# Minibinder variants against DNA polymerase III subunit chi

The target was DNA polymerase III subunit chi.

Target sequence: MARVDFYHLTRDSAEAALAMLAGKALGAGQRMMVVSADPAQRSAISRRLWEAPGFLANGEAGGEDDARQPVLIGDAPGAANAAAIVALADGQWRDEALDFDRALLLFNEATIADARSCWRALGQQEKVERHYWSQDSSGRWREGP

Starting binder sequence: MLSEEEKKEIKEKGKELLKKLLKEGDPMAYQIVAKEIKEAYQEIVGKPSKELLELAKQVYSEY

Predicted complex (target, then binder):
């Protein structure tokens, strides 16, 4: 049973949402793999995590210490740090995300059509549990619209 | 800004902690060490800076 959480970015950037999500994951002792095809976004995510109050340790995939990174950042899903959670920060679904215990798809107005198609496709798979998250008027994340 | 003696002490304590945690197989070793380095730094300087990030990276690269 794979869990897929759809995070609808209406107020936060992907980087801000990931700082919160990674902070929760690392606080619970869980590692994360973060994926974006955009090198500028990968760099911005890394900086945001280090600047977060939790000082969230991370590294770009392909380094000598990949297996030790609590958050590994790269352009494709990978298990080099044995992460239980994959976060798709650029709104692009990747089927390899189903190999993780939990996948987070972060999407915005530019990627919402693709996210809706992904939602429908995953709903046809009996071993996938889908959850939708949105922000209320105060910016707080809650499940549901 | 930290003195050279202060930097050396923070790095040595971080390296010793990292060595211990990696020997134990702790999957959060890097995050635990990062937090300890930040706390020691902030007792002296009060606010994070590029210096803090460089200290953490130096500890990881040598151990």
């Amino acid at each position: 049973m794979a869990r897929v959480d759809f995070y609808h970015l209406t107020r936060d950037s992907a980087e801000a949402a990931l700082a919160m999500l990674a902070g929760k994951a690392l606080g619970a002792g869980q590692r994360m793999m973060v994926v974006s095809a955009d090198p500028a976004q990968r760099s911005a995510i890394s900086r945001r995590l280090w600047e977060a109050p939790g000082f969230l340790a991370n590294g770009e995939a392909g380094g000598e210490d990949d297996a030790r990174q609590p958050v590994l950042i790269g352009d494709a899903p990978g298990a080099a740090n044995a992460a239980a959670i994959v976060a798709l920060a650029d709104g692009q679904w990747r089927d390899e995300a189903l190999d993780f215990d939990r996948a987070l798809l972060l999407f915005n107005e530019a990627t919402i059509a693709d996210a809706r198609s992904c939602w429908r496709a995953l709903g046809q798979q009996e071993k996938v549990e889908r959850h939708y998250w949105s922000q209320d008027s105060s910016g707080r994340w809650r499940e549901g619209p | 800004m930290l003195s050279e003696e202060e930097k050396k002490e923070i790095k040595e304590k971080g390296k010793e902690l990292l060595k211990k945690l990696l020997k134990e197989g702790d999957p959060m070793a890097y995050q635990i060490v990062a937090k300890e380095i930040k706390e020691a730094y902030q007792e002296i300087v009060g606010k994070p800076s590029k210096e803090l990030l460089e200290l953490a990276k130096q500890v990881y690269s040598e151990y």

All structures and binding outcomes here were estimated by computation, and none was measured.

## 1. Met28Asn/Lys38Tyr

Met28Asn/Lys38Tyr in the binder was predicted to disfavor binding relative to the starting design, which remained the parent sequence. The binder's loop residue Met28 had rested against target Leu26, Gly29, Arg31 and Pro70, while Lys38 on helix 2 had hydrogen-bonded to the backbone of target Pro53 and lain against Phe55. The candidate could not be placed reliably, so neither swap could be singled out.

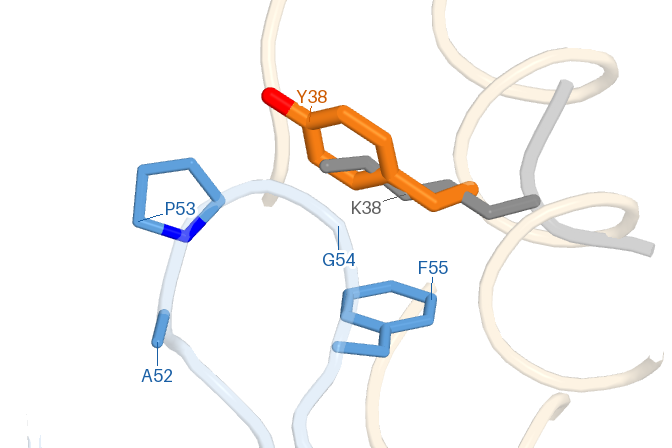
Lys38Tyr beside target Pro53 and Phe55, with the old side chain in gray, the new one in orange and target residues in blue. These views use one predicted model apiece and draw its polar contacts as dashes; the text counts only contacts that most of the models share.

## 2. Leu52Ala

With Leu52Ala, predicted binding was poorer, and the swap was dropped. Binder Leu52, on helix 3, had contacted target Phe55. The candidate's binding position was uncertain, but alanine probably left too little hydrocarbon to cover that aromatic ring.

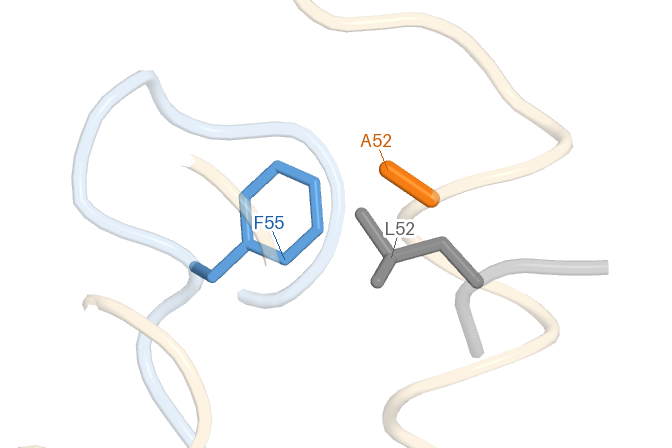
Leu52Ala next to target Phe55.

## 3. Pro27Tyr/Lys38Trp

Pro27Tyr/Lys38Trp was computed to be probably a worse binder and was set aside. The backbone of binder Pro27, in the loop before helix 2, had hydrogen-bonded to target Arg31. No dependable complex emerged. Losing proline may have loosened the loop, or tryptophan may have failed to replace lysine's bond to target Pro53.

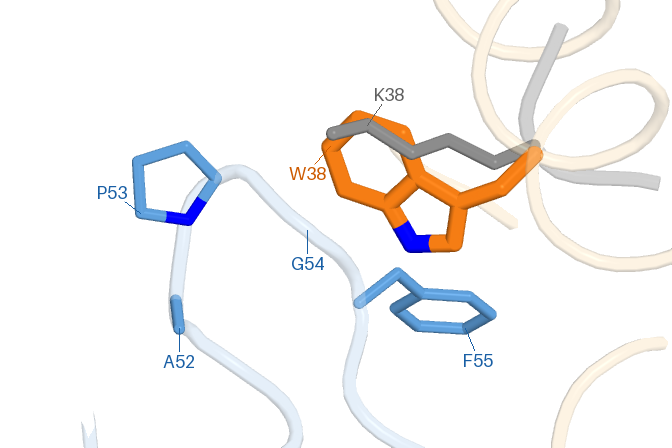
Lys38Trp near target Pro53 and Phe55, with the candidate laid onto the parent's pose.

## 4. Pro27Tyr/Gln31Met

The Pro27Tyr/Gln31Met candidate was expected to bind more weakly than the parent sequence, which was kept. Binder Gln31, on helix 2, had sat among target Leu26, Leu56 and Pro70 and hydrogen-bonded to the backbone of Gly54, Phe55 and Ala57. Methionine lacks the amide for those bonds, a plausible cost, though the model was unreliable and Pro27 had also changed.

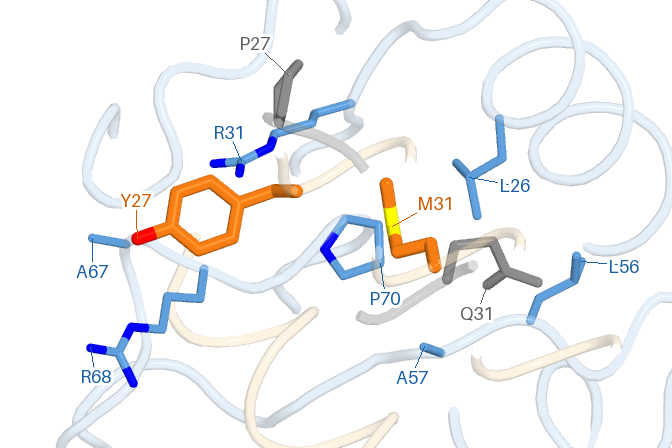
Pro27Tyr/Gln31Met overlaid on the parent's pose, near target Leu26, Arg31, Leu56 and Pro70.

## 5. Gln31Met/Leu52Phe/Leu53Val/Tyr63Arg

Gln31Met/Leu52Phe/Leu53Val/Tyr63Arg disfavored binding in the predictions and was not adopted. On binder helix 3, Leu52 had met target Phe55 and Leu53 had met target Trp50, while the backbone of the terminal Tyr63 had bonded to target Arg68. The swaps removed the Gln31 amide and reshaped the hydrophobic face together, and without a trustworthy complex their effects could not be separated.

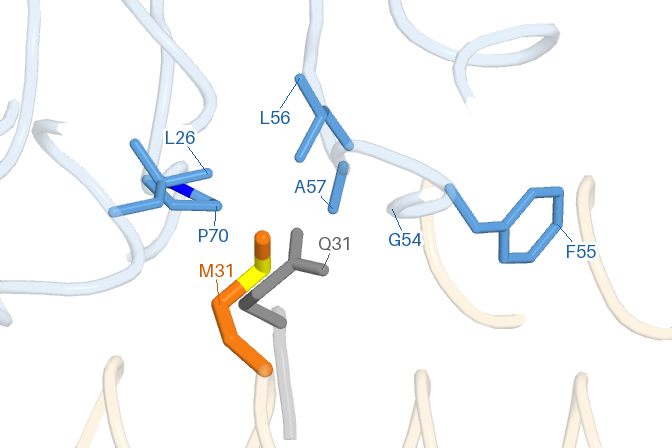
Gln31Met overlaid on the parent's pose, beside target Gly54, Phe55, Leu56 and Ala57.

## 6. Leu22Ile/Leu53Gln

When Leu22Ile/Leu53Gln was made, binding was predicted to be poorer, so the parent sequence stood. Binder Leu22, on helix 1, had leaned on target Arg68, and binder Leu53 on target Trp50. The new contacts were unresolved. Polar glutamine may have suited the indole ring less well, though the isoleucine could also have mattered.

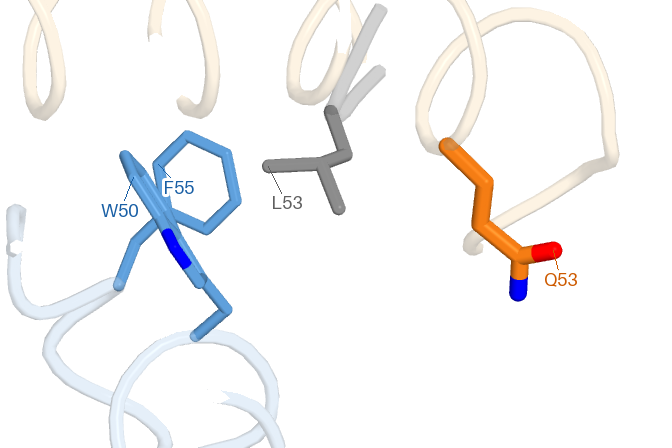
Leu53Gln near target Trp50 and Phe55, superimposed on the parent's pose.

## 7. Pro27Glu/Tyr30Val/Gln31Trp/Leu52Val

The prediction marked Pro27Glu/Tyr30Val/Gln31Trp/Leu52Val as probably a worse binder, and it was discarded. Binder Tyr30, on helix 2, had hydrogen-bonded to target Asp65 and nestled against Asp65, Arg68, Gln69 and Pro70. Valine removed that ring while tryptophan added bulk next door. Either might have disturbed the fit, but four swaps and an unsettled pose left the cause open.

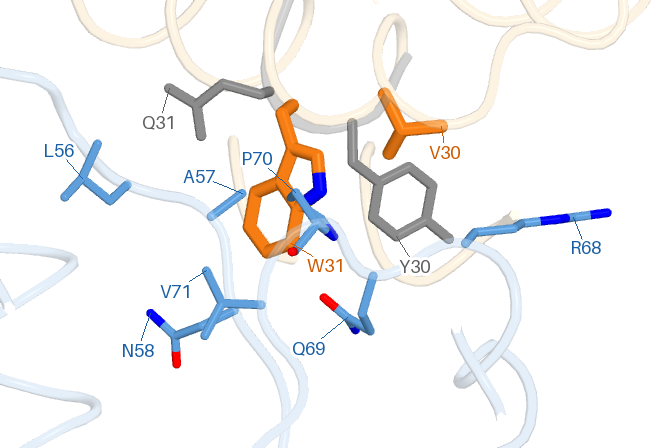
Tyr30Val/Gln31Trp superimposed on the parent's pose, near target Leu56, Ala57, Arg68 and Pro70.

## 8. Tyr30Phe

Tyr30Phe was expected to bind more weakly than the parent sequence and was not retained. The swap removed only the binder hydroxyl that had bonded to target Asp65. That suggested a useful hydrogen bond, although the model was too uncertain to show where the ring lay.

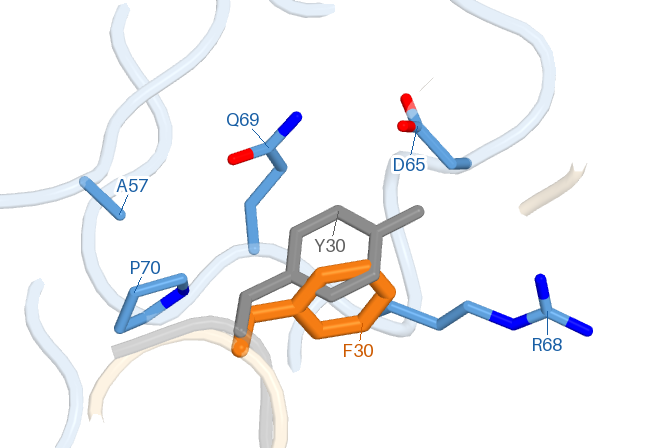
Tyr30Phe laid onto the parent's pose, beside target Asp65, Arg68, Gln69 and Pro70.

## 9. Gln31Met/Tyr60Trp

Gln31Met/Tyr60Trp was modelled as disfavoring binding, leaving the parent sequence unchanged. Binder Tyr60, on helix 3, had only grazed target Trp50, Ala57 and Asp65. No reliable arrangement was found. As in the other Gln31Met candidates, lost bonds to the target backbone were a likely cost, but that swap was never isolated.

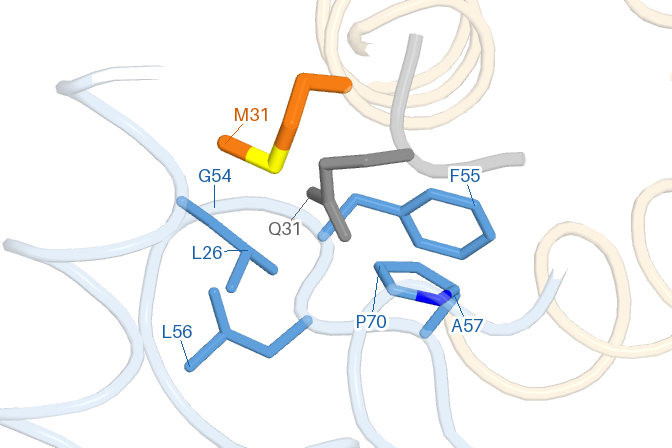
Gln31Met among target Leu26, Gly54, Phe55, Leu56, Ala57 and Pro70.

## 10. Tyr30Phe/Lys47Glu/Leu53Ile/Tyr60Leu

With Tyr30Phe/Lys47Glu/Leu53Ile/Tyr60Leu, predicted binding was far better, and this candidate became the parent sequence. Binder Ile53 reached target Phe55 as well as Trp50, and binder Ala56 and Lys57 gained contact with Trp50. Phe30 kept tyrosine's packing without the bond to target Asp65. Leu60 skimmed the target as Tyr60 had, and binder loop position 47 made no lasting contact before or after.

Helix 3 seemed to sit better against the target's aromatic residues, although no single swap could be credited. Since Tyr30Phe alone had fared worse, the other swaps probably outweighed it.

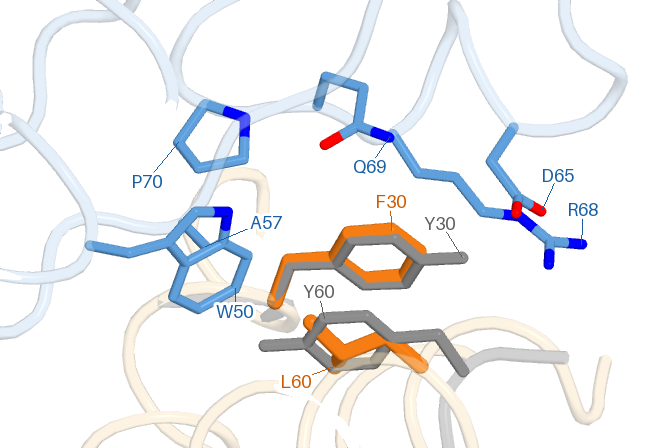
Tyr30Phe/Tyr60Leu with target Trp50, Ala57, Asp65, Arg68 and Pro70.

## 11. Ile53Val/Leu60Lys

Ile53Val/Leu60Lys was computed to be probably a far worse binder and was rejected. It had no well-defined position on the target. Valine shortened the binder side chain that had touched target Trp50 and Phe55, and lysine put a charge at the edge of that patch. Either could have weakened the hydrophobic packing of helix 3.

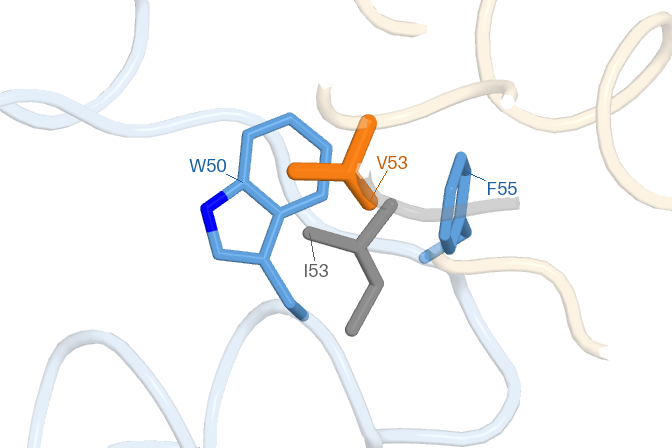
Ile53Val overlaid on the parent's pose, beside target Trp50 and Phe55.

## 12. Met28Ala/Gln31Trp/Lys35Leu/Tyr63Glu

Met28Ala/Gln31Trp/Lys35Leu/Tyr63Glu was expected to bind far more weakly than the parent sequence, which stayed. Binder Met28 had covered target Leu26 and Gly29, Lys35 on helix 2 had brushed target Gly54 and Phe55, and the Tyr63 backbone had bonded to target Arg68. Replacing the Gln31 amide with a bulky ring was one plausible cause, but no credible complex was available to confirm it.

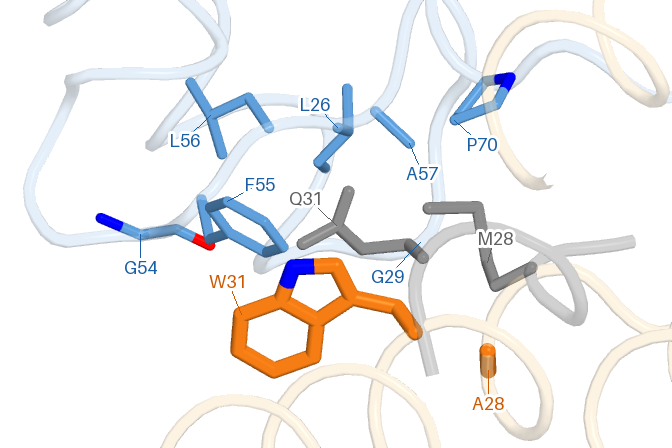
Met28Ala/Gln31Trp laid onto the parent's pose, near target Leu26, Gly29, Phe55 and Pro70.

## 13. Lys50Glu

Lys50Glu, on binder helix 3, was predicted to favor binding and joined the parent sequence. Lysine had made no persistent contact, whereas glutamate formed a salt bridge with target Arg47. As this was the only swap, the gain most likely came from offering the arginine an opposite charge.

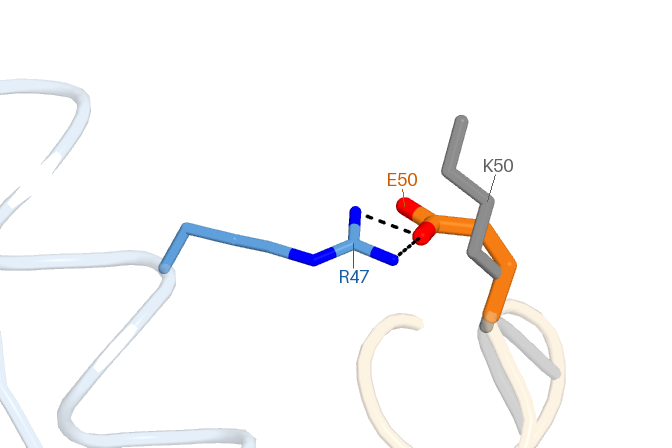
Lys50Glu beside target Arg47.

## 14. Phe30Asp/Ile53Met

After Phe30Asp/Ile53Met, modelled binding was far poorer, and neither swap was kept. Binder Asp30 formed a salt bridge with target Arg68 and still touched Pro70, but lost the ring's contacts with Asp65 and Gln69. Met53 met target Trp50 as isoleucine had. Binder Gln31 gained contact with target Pro70, while Tyr63 lost its backbone bond to target Arg68. The charge pair apparently could not replace broad aromatic packing, though Met53 may have shared the blame.

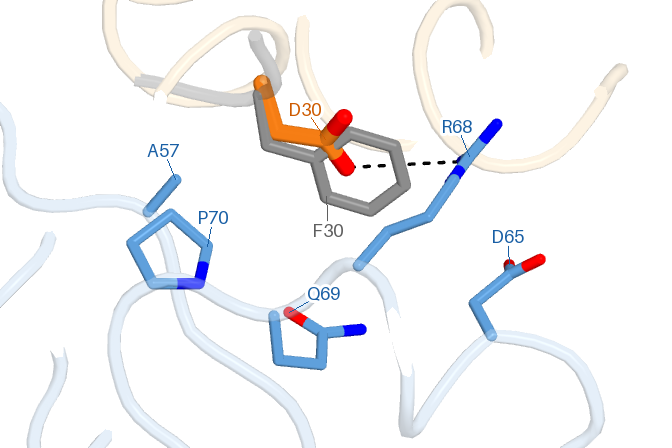
Phe30Asp among target Asp65, Arg68, Gln69 and Pro70.

## 15. Phe30Tyr/Tyr63Val

The prediction marked Phe30Tyr/Tyr63Val as probably a better binder, and it became the parent sequence. Binder Tyr30 regained the hydrogen bond to target Asp65 with its ring contacts intact. Val63 lost the backbone bond to target Arg68 and made only glancing contact, and binder Met28 shifted from target Leu26 toward Gln30 and Arg31. The restored hydroxyl was the likelier source of the gain, in line with candidate 8, but Tyr63Val was not tested alone.

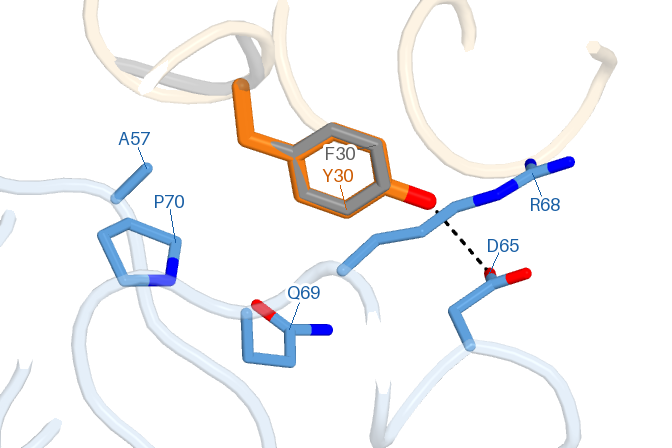
Phe30Tyr beside target Asp65, Arg68, Gln69 and Pro70.

## 16. Tyr30Phe/Ala56Gly

Tyr30Phe/Ala56Gly was expected to bind more weakly than the parent sequence and was dropped. Binder Phe30 again lacked the bond to target Asp65. Ala56, on binder helix 3, had fitted against target Trp50 and Phe55, whereas glycine hardly reached Phe55. Binder Met28 also moved from target Gln30 and Arg31 back to Leu26. Both the missing hydroxyl and the missing methyl may have counted, as may glycine's tendency to destabilize helices.

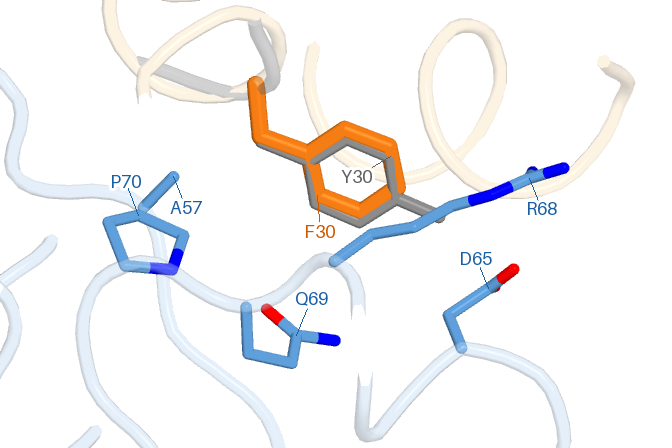
Tyr30Phe with target Ala57, Asp65, Arg68, Gln69 and Pro70.

## 17. Ala34Leu

Ala34Leu, on binder helix 2, strongly disfavored predicted binding and was not carried forward. Alanine had sat directly against target Phe55, and the leucine candidate could not be positioned with any certainty. The site probably had room for a methyl group but not for leucine, however well its hydrophobicity suited the ring.

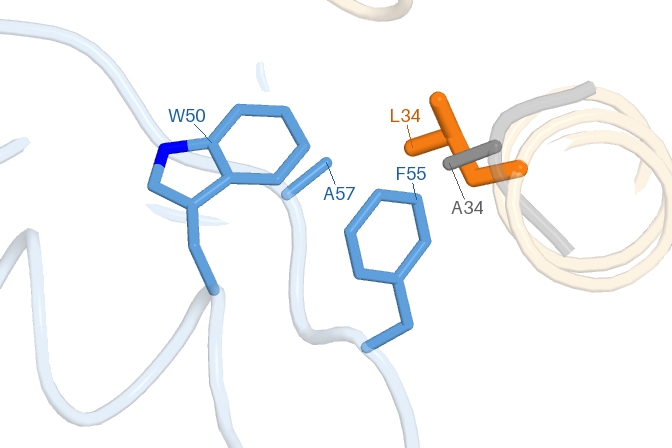
Ala34Leu near target Trp50, Phe55 and Ala57.

## 18. Pro27Lys/Tyr30Arg/Gln31Glu/Val63Ile

With Pro27Lys/Tyr30Arg/Gln31Glu/Val63Ile, binding was predicted to be far poorer, and the parent sequence held. The binder lost its proline by target Arg31 and its ring by target Pro70. Glutamate kept the shape of Gln31 but, when charged, could not donate hydrogen bonds to the target backbone. These changes seemed more consequential than the swap at the lightly engaged terminus, although the complex was too uncertain to tell.

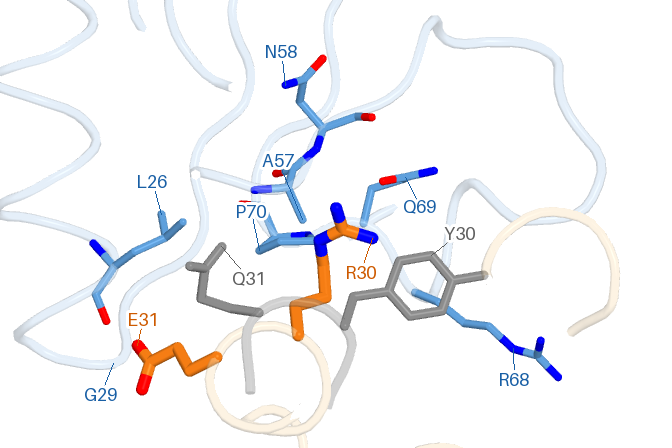
Tyr30Arg/Gln31Glu superimposed on the parent's pose, near target Leu26, Ala57, Arg68 and Pro70.

## 19. Lys38Arg

Lys38Arg was computed to be probably a neutral change, so the parent sequence kept lysine. Binder Arg38 preserved both the bond to the backbone of target Pro53 and the contact with Phe55, and binder Met28 picked up target Leu26. Either long side chain with a hydrogen-bond donor at its tip appeared to serve.

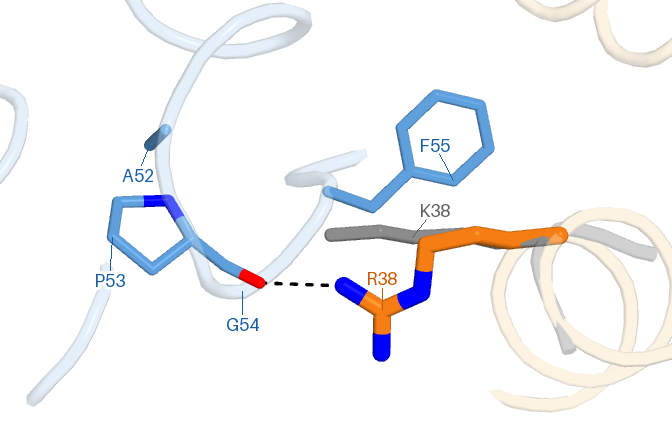
Lys38Arg beside target Ala52, Pro53, Gly54 and Phe55.

## Final design

Candidate 15 was the best overall and was predicted to bind far better than the start. It carried Lys47Glu/Lys50Glu/Leu53Ile/Tyr60Leu/Tyr63Val, with position 30 back to its original tyrosine.

Final binder sequence: MLSEEEKKEIKEKGKELLKKLLKEGDPMAYQIVAKEIKEAYQEIVGEPSEELIELAKQVLSEV

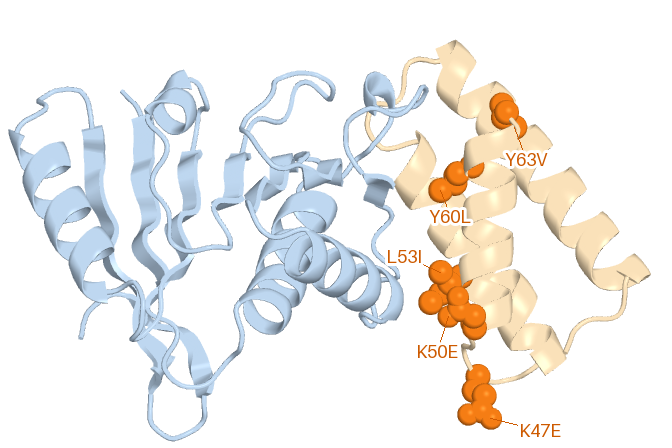
The whole final complex, with the target in pale blue, the binder in pale orange and side chains that differ from the start as orange spheres.

## What the target wanted from a binder

The predictions favored a closely fitted hydrophobic face against target Trp50 and Phe55. In the binder, this meant small alanines at 34 and 56 and larger aliphatic side chains at 52 and 53, flanked by Lys57. Ile53 and Leu60 arrived together in the largest gain, and their separate contributions stayed unknown.

Around that face, the favored binder residues matched specific polar partners: Tyr30 for target Asp65, with its ring against Arg68 through Pro70; Gln31 for the backbone of target Gly54, Phe55 and Ala57; lysine or arginine at 38 for the backbone of target Pro53; and Glu50 for target Arg47. Binder Leu22, Pro27 and Met28 completed the interface, though like Gln31 they were changed only in combination.

The predictions disfavored leucine at binder position 34, alanine at 52 and removal of the Tyr30 hydroxyl on its own. Combined swaps also argued, less directly, against replacing Gln31, putting a non-aromatic residue at 30 or an aromatic one at 38, and using valine or glutamine at 53 or glycine at 56.